Nanobody replacements against a NifU N-terminal domain

A histidine on one of the target's helices stood out at this site, among acidic and hydrophobic neighbors. The target was the NIF system FeS cluster assembly NifU N-terminal domain-containing protein from the Patescibacteria group, possibly just one domain of it, and the binder was a 124-residue nanobody. Every structure and binding effect described here was computed, and none was measured.

Target sequence: MRGFYGEVILDHYRFPRNRGKIARADFHAEEENDFCGDMVEVSGIVKKGKIKEIKFRGKGCVISQAAASLLTCYAAKKSAAQIKKMGAEDMQKLLGINLSLTRLKCAELSLVTLKKALALKK

Starting nanobody: QVKLEESGGGLVQAGGSLRLSCAASERTLSKYNMAWFRQAPGAEREFVAVISKIADIPYYADSVKGRFTISRDNAKVTVYLQMNNLKREDTAVYFCAVSSSYGGIRSESKYTYWGQGTQVTVSS

This is the structural model for those sequences.
Amino acid sequence: MRGFYGEVILDHYRFPRNRGKIARADFHAEEENDFCGDMVEVSGIVKKGKIKEIKFRGKGCVISQAAASLLTCYAAKKSAAQIKKMGAEDMQKLLGINLSLTRLKCAELSLVTLKKALALKK
Amino acid sequence: QVKLEESGGGLVQAGGSLRLSCAASERTLSKYNMAWFRQAPGAEREFVAVISKIADIPYYADSVKGRFTISRDNAKVTVYLQMNNLKREDTAVYFCAVSSSYGGIRSESKYTYWGQGTQVTVSS
């Protein structure tokens, strides 16, 4: 089971979806995780109250970067309200594994960044 | 409780293409991972492709990457496998399967409901 979960996570780490930055973004933020030393930047466009386009950049551990890739896939066509309701459990579902408390902070980095970006929109 | 019916199998020459379909009885396909597995004569059943319930992200076995494309039409309650540049080694019975699991979506053991299979034969 762990090896199969590792392939999905490794796939998103090695071949991230939505990697990049949006030049004239409606929302943008950046965060760093002191535990992992990881960094995630999120930028995107909102249309009609929903995320139309979203991209991320970053560096760090496999979990934080794979989570960012999966989150940006998931977040497309979602509203800010839908994202605000997400928590650690949702990030574990996206990754398809249960994580220790410490690893959970790595997994949440992209979600925290996206929530910050949406709260600061404009 | 989910009934699955595969179609579109047949005989095709090497280098050719075939499109498999899997119709499901369940109206809310988006709640499921939908996968294709295949079994060659005398071999264990192996993973081919899955379209994840997480944002319809597709994943493929290495042996079919770049040649096969999985997709689904939630309105028609159908998943498709487009198979291009077929090789003799692709000859197998292809099975459609569904899983509600969040993890292990490439693992046969996570799949609860299976179709009867459709034969694909690639001739040289």

Numbering runs sequentially along each chain and follows no antibody scheme. In the starting model, binder CDR2 placed I54 against target L94, A55 against C73, I57 against H12 and C73, and Y59 against V8 and H12. From CDR3, Y102 met target K93 and R106 met E7. All these target residues lay in helices. Each variant was compared with the parent, the best design up to that point, and every replacement was in the binder.

Y102->F + S107->F changed the CDR3 tyrosine lying against target K93 and a serine with no lasting target contact. The pair was expected to lower affinity sharply. The variant could not be placed reliably on the target, and this comparison alone could not divide the blame.

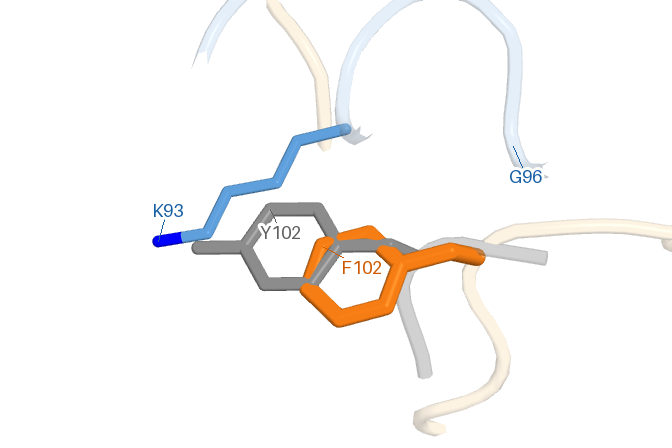
Y102->F near target K93 and G96, with the old side chain gray, the new one orange and target residues blue, as in the other close-ups. Throughout, dashed lines are the polar contacts of just the one model drawn; the description keeps to bonds found in a majority of the models.

P58->L + G104->H replaced a CDR2 proline that grazed target R17 and a CDR3 glycine that made no stable contact. The predicted effect was strongly unfavorable for binding, and no dependable pose emerged. Proline and glycine both influence backbone shape, so either loop may have been disturbed.

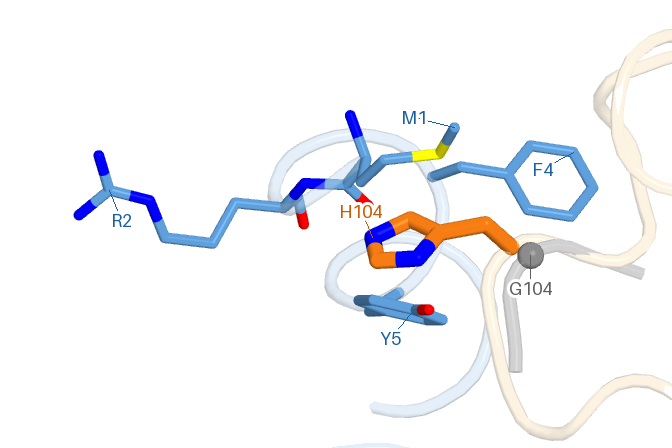
G104->H overlaid on the parent's pose, with target M1, R2, F4 and Y5.

R106->K + K110->L altered the arginine that formed a salt bridge with target E7 and a CDR3 lysine without a steady contact. In summary, the prediction was a major setback, with the binding mode left uncertain. Lysine keeps the charge but lacks arginine's broad hydrogen-bonding head, although K110->L could equally have been responsible.

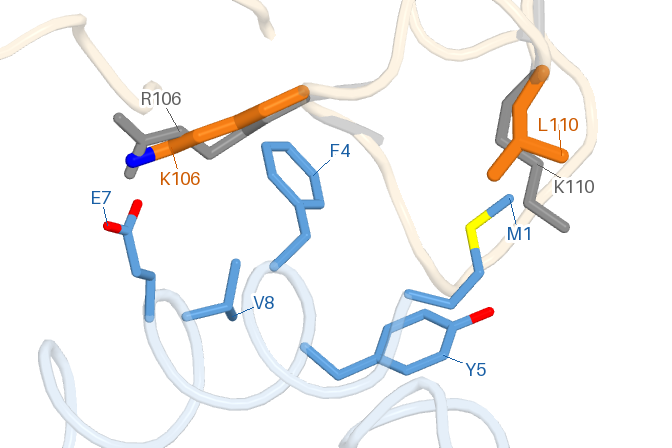
R106->K + K110->L overlaid on the parent's pose, with target M1, F4, Y5, E7 and V8.

Y102->F alone removed just the hydroxyl from the ring resting on target K93. The modelled complex bound far less tightly than the parent and had no trustworthy pose. This replacement was thus enough to account for the earlier result with S107->F. The hydroxyl seemed to matter, but no hydrogen bond to the target explained why.

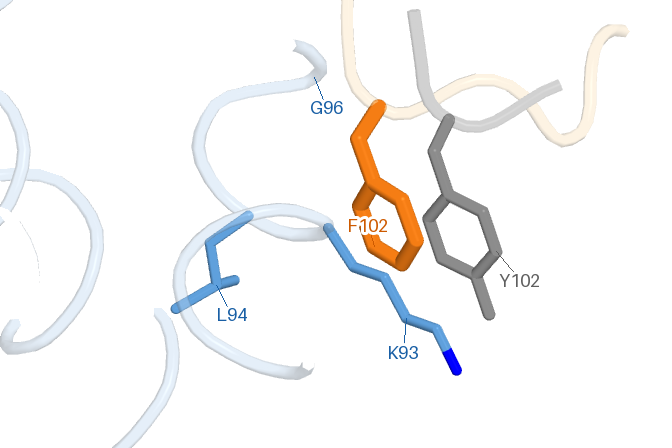
Y102->F with target K93, L94 and G96.

Y59->F + Y102->H changed both interface tyrosines: Y59 touched target V8 and H12 and hydrogen-bonded to H12, while Y102 touched K93. Against the target, this made for a much worse predicted binder, which found no settled position. Phenylalanine cannot make the side-chain hydrogen bond, but position 102 was already sensitive, so the cause stayed ambiguous.

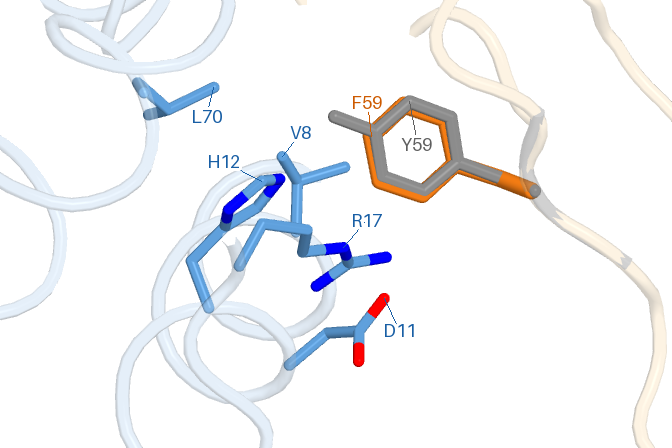
Y59->F overlaid on the parent's pose, with target V8, D11, H12, R17 and L70.

S52->R lengthened a CDR2 residue that had no consistent contact with the target. It was expected to raise affinity, and the variant became the parent. The arginine lay against target V8 and hydrogen-bonded to the backbone of K93 and L94. Binder I54 gained contacts with Y74 and K93, while A55 moved from C73 to Y74. Arginine's reach probably let it cross a hydrophobic surface and donate hydrogen bonds to carbonyls beyond the range of serine.

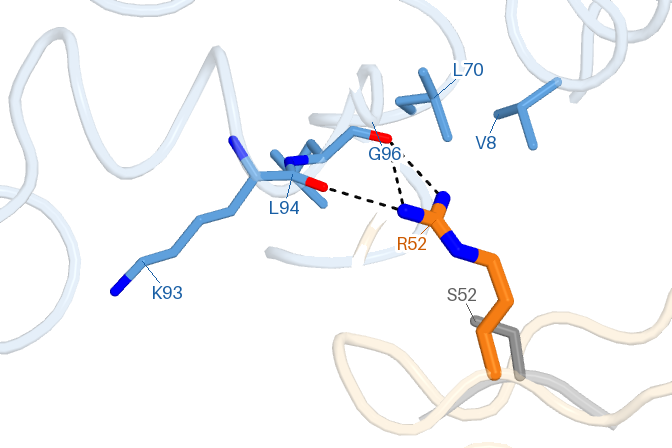
S52->R with target V8, L70, K93, L94 and G96.

Y59->T shortened the CDR2 tyrosine, which now touched target V8, D11 and H12 and still hydrogen-bonded to H12. The computed effect was very unfavorable for binding, and the pose became unreliable. Threonine has a hydroxyl too, but it probably could neither reach the histidine nor cover the helix as the ring had.

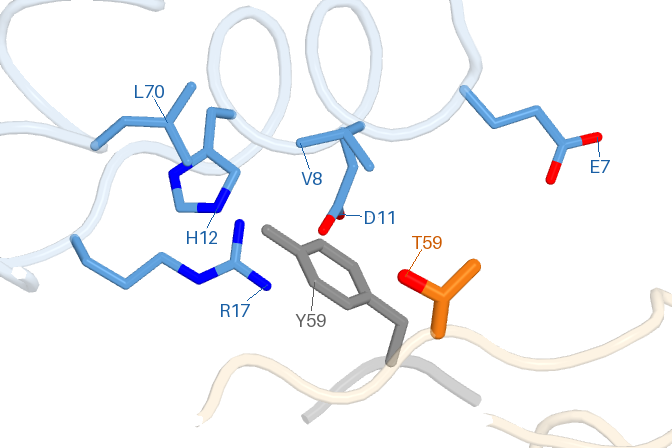
Y59->T with target E7, V8, D11, H12, R17 and L70.

A55->G + G104->S removed a CDR2 methyl group that sat against target Y74 and added a small side chain at a CDR3 position with no regular contact. The predicted result was an improvement, and both replacements joined R52 in the parent. G55 only brushed Y74, and S104 only brushed E7. The gains lay nearby: the backbones of binder I105 and R106 hydrogen-bonded to target E7, and I105 also leaned against it, while Y59 lost V8. CDR3 may have settled better around the glutamate, though neither replacement could be credited alone.

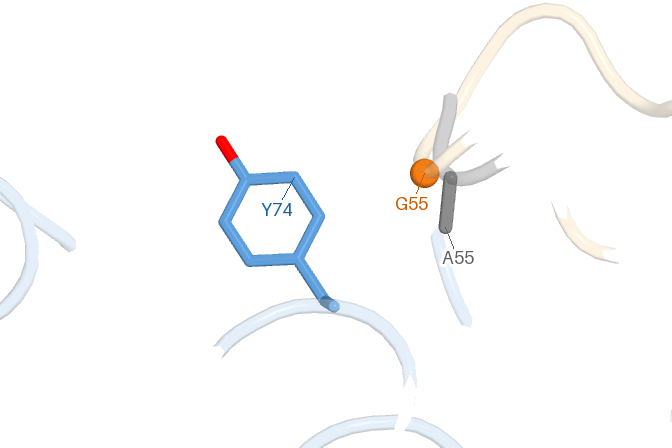
A55->G beside target Y74.

I105->R put a charge in place of the CDR3 isoleucine that covered target E7 and V8 and bonded to E7 through its backbone. The complex was predicted to bind much less tightly than the parent, and no clear pose was found. Despite the nearby acid, this position apparently suited a compact hydrophobic side chain against the valine.

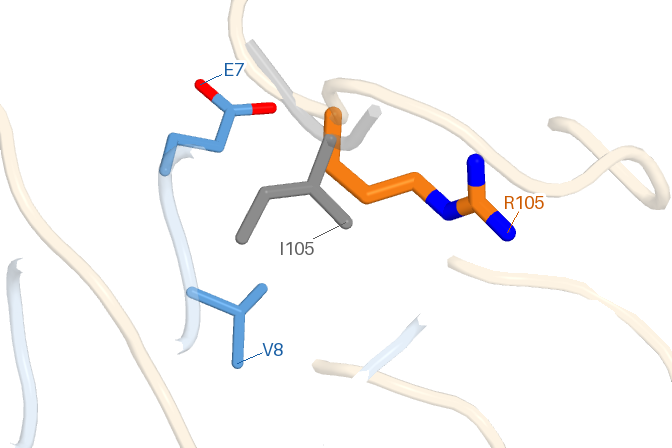
I105->R overlaid on the parent's pose, with target E7 and V8.

G103->N + R106->Y replaced a CDR3 glycine that skimmed target E7, V8 and G96, and the arginine, which held E7 by packing and a backbone hydrogen bond and now formed its salt bridge with D11. This made for a far worse binder in the prediction. N103 rested on target G96, and Y106 kept the E7 contacts but offered D11 only a neutral hydrogen bond. Binder I105 also stopped packing against E7. The lost charge pair, a shifted loop or both may have been at fault.

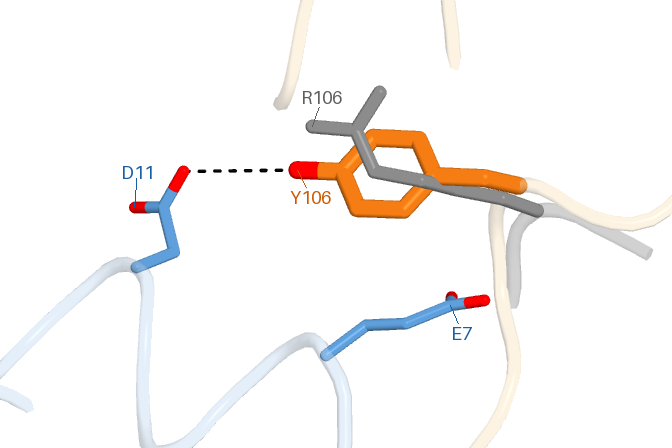
R106->Y with target E7 and D11.

R52->K + S104->F changed the arginine spanning target V8 and the backbone of K93 and L94, along with the serine at the edge of E7. The pair was expected to reduce affinity greatly, and it gave no convincing pose. Lysine may have bridged the carbonyls poorly, or phenylalanine may have crowded CDR3.

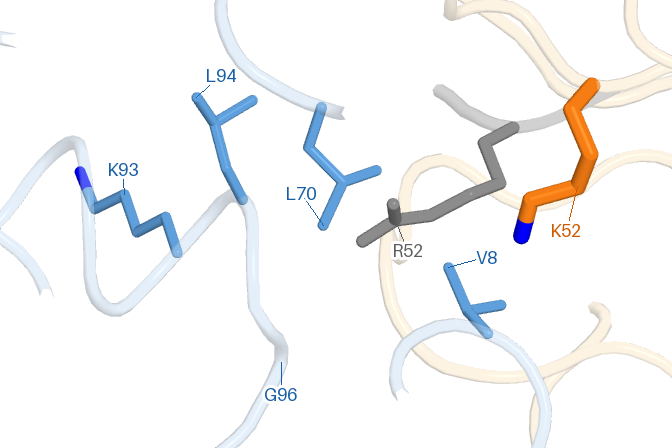
R52->K with target V8, L70, K93, L94 and G96.

R52->Y + I105->G replaced two residues that touched target V8, the first also bonding to the K93 and L94 backbone and the second to E7. The modelled effect on binding was highly unfavorable, with the nanobody's placement unresolved. Disturbing both contacts with the valine was a plausible cause, but their shares were unknown.

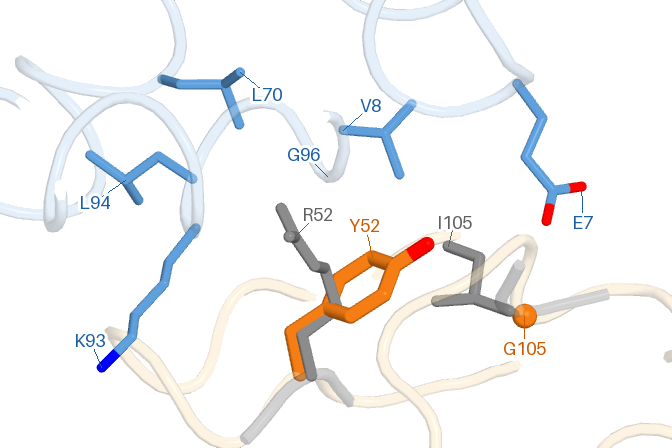
R52->Y + I105->G overlaid on the parent's pose, with target E7, V8, L70, K93, L94 and G96.

G55->A + Y102->G restored the alanine where glycine lightly touched target Y74 and removed the ring lying on K93. The computed outcome amounted to a large setback, without a reliable pose. Alanine had been present in earlier parents, so the loss of Y102 was the likelier cause.

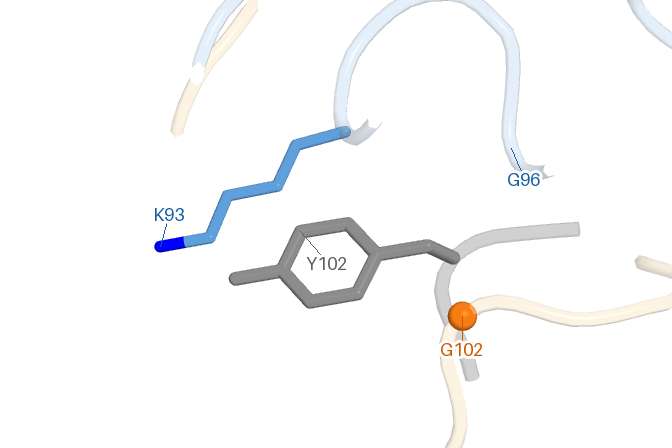
Y102->G overlaid on the parent's pose, with target K93 and G96.

I105->R + R106->H changed both residues whose backbones held target E7, one also touching V8 and the other paired with D11. The predicted complex was far weaker than the parent's and lacked a well-defined pose. I105->R had done as much alone, so little could be learned about the histidine.

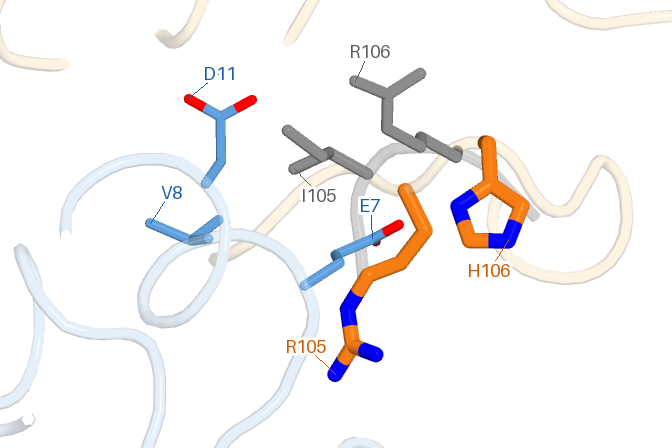
I105->R + R106->H overlaid on the parent's pose, with target E7, V8 and D11.

R52->T + R106->F removed two arginines, one meeting target V8, K93 and L94 and the other E7 and D11. The result was a much poorer predicted binder that could not be positioned with confidence. Threonine was probably too short to reach the backbone, and phenylalanine could not form a salt bridge, but neither effect was isolated.

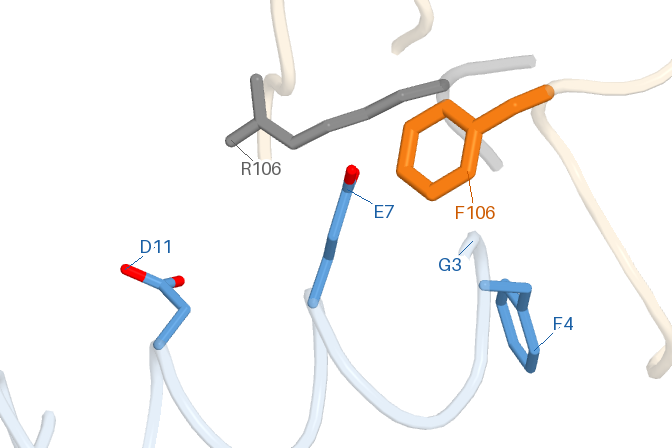
R106->F with target G3, F4, E7 and D11.

G103->I added a branched side chain where the glycine passed lightly over target E7, V8 and G96. It was expected to lower affinity substantially. I103 pressed against target G96 and binder Y59 regained V8, so the contacts did not explain the loss. Branching close to the backbone may have strained the loop.

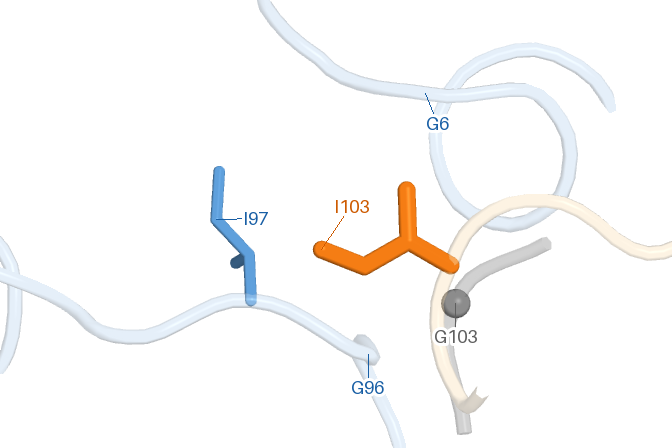
G103->I with target G6, G96 and I97.

G103->Q + R106->S replaced the same glycine and the arginine that held target E7 and D11. The predicted effect was about neutral for binding, and the parent was retained. Q103 lay against target G96 and I97, S106 hydrogen-bonded to E7, and binder K65 took over the salt bridge with D11. Binder I57 gained L70 and Y59 gained E7, while Y59 lost H12 and I105 lost its backbone bond to E7. This rearrangement seemed to balance the losses, suggesting that neither G103 nor R106 was indispensable.

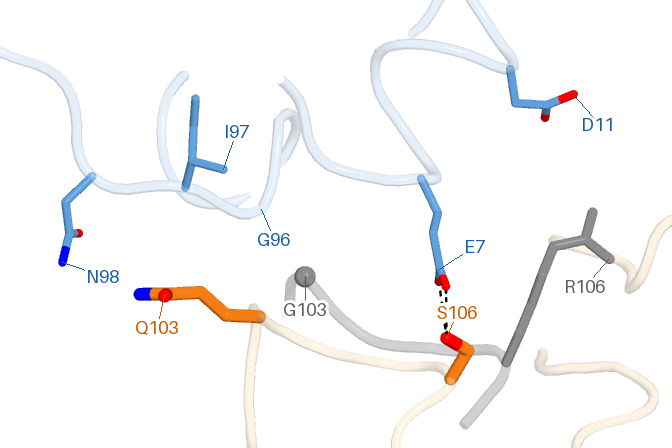
G103->Q + R106->S with target E7, D11, G96, I97 and N98.

The best design overall carried S52->R + A55->G + G104->S. It was predicted to bind far better than the starting nanobody, with moderate confidence in its modelled interface.

Final nanobody: QVKLEESGGGLVQAGGSLRLSCAASERTLSKYNMAWFRQAPGAEREFVAVIRKIGDIPYYADSVKGRFTISRDNAKVTVYLQMNNLKREDTAVYFCAVSSSYGSIRSESKYTYWGQGTQVTVSS

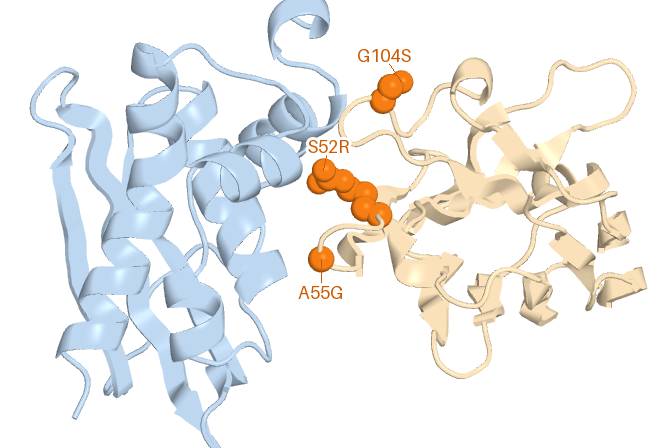
The final complex, with the target pale blue, the binder pale orange and side chains that differ from the start as orange spheres.

For this target, the predictions favored a binder that held two helical surfaces together. Arginine at binder position 52 linked target V8 to the backbone of K93 and L94. Hydrophobic I54 covered target Y74, K93 and L94, and I57 covered C73. Tyrosine was preferred at 59, against target D11 and H12, and at 102, against K93. Target E7 accepted backbone hydrogen bonds from binder positions 105 and 106, with isoleucine at 105 covering V8 and arginine at 106 pairing with D11. Small residues at 55 and 104 were favored as a pair.

The predictions argued against phenylalanine at 102, threonine at 59, isoleucine at 103 and arginine at 105, each harmful alone. Replacing R52 or placing a large ring at 104 also fared badly, though only in combinations. Loss of R106 was tolerated only in the variant where another positive residue reached target D11.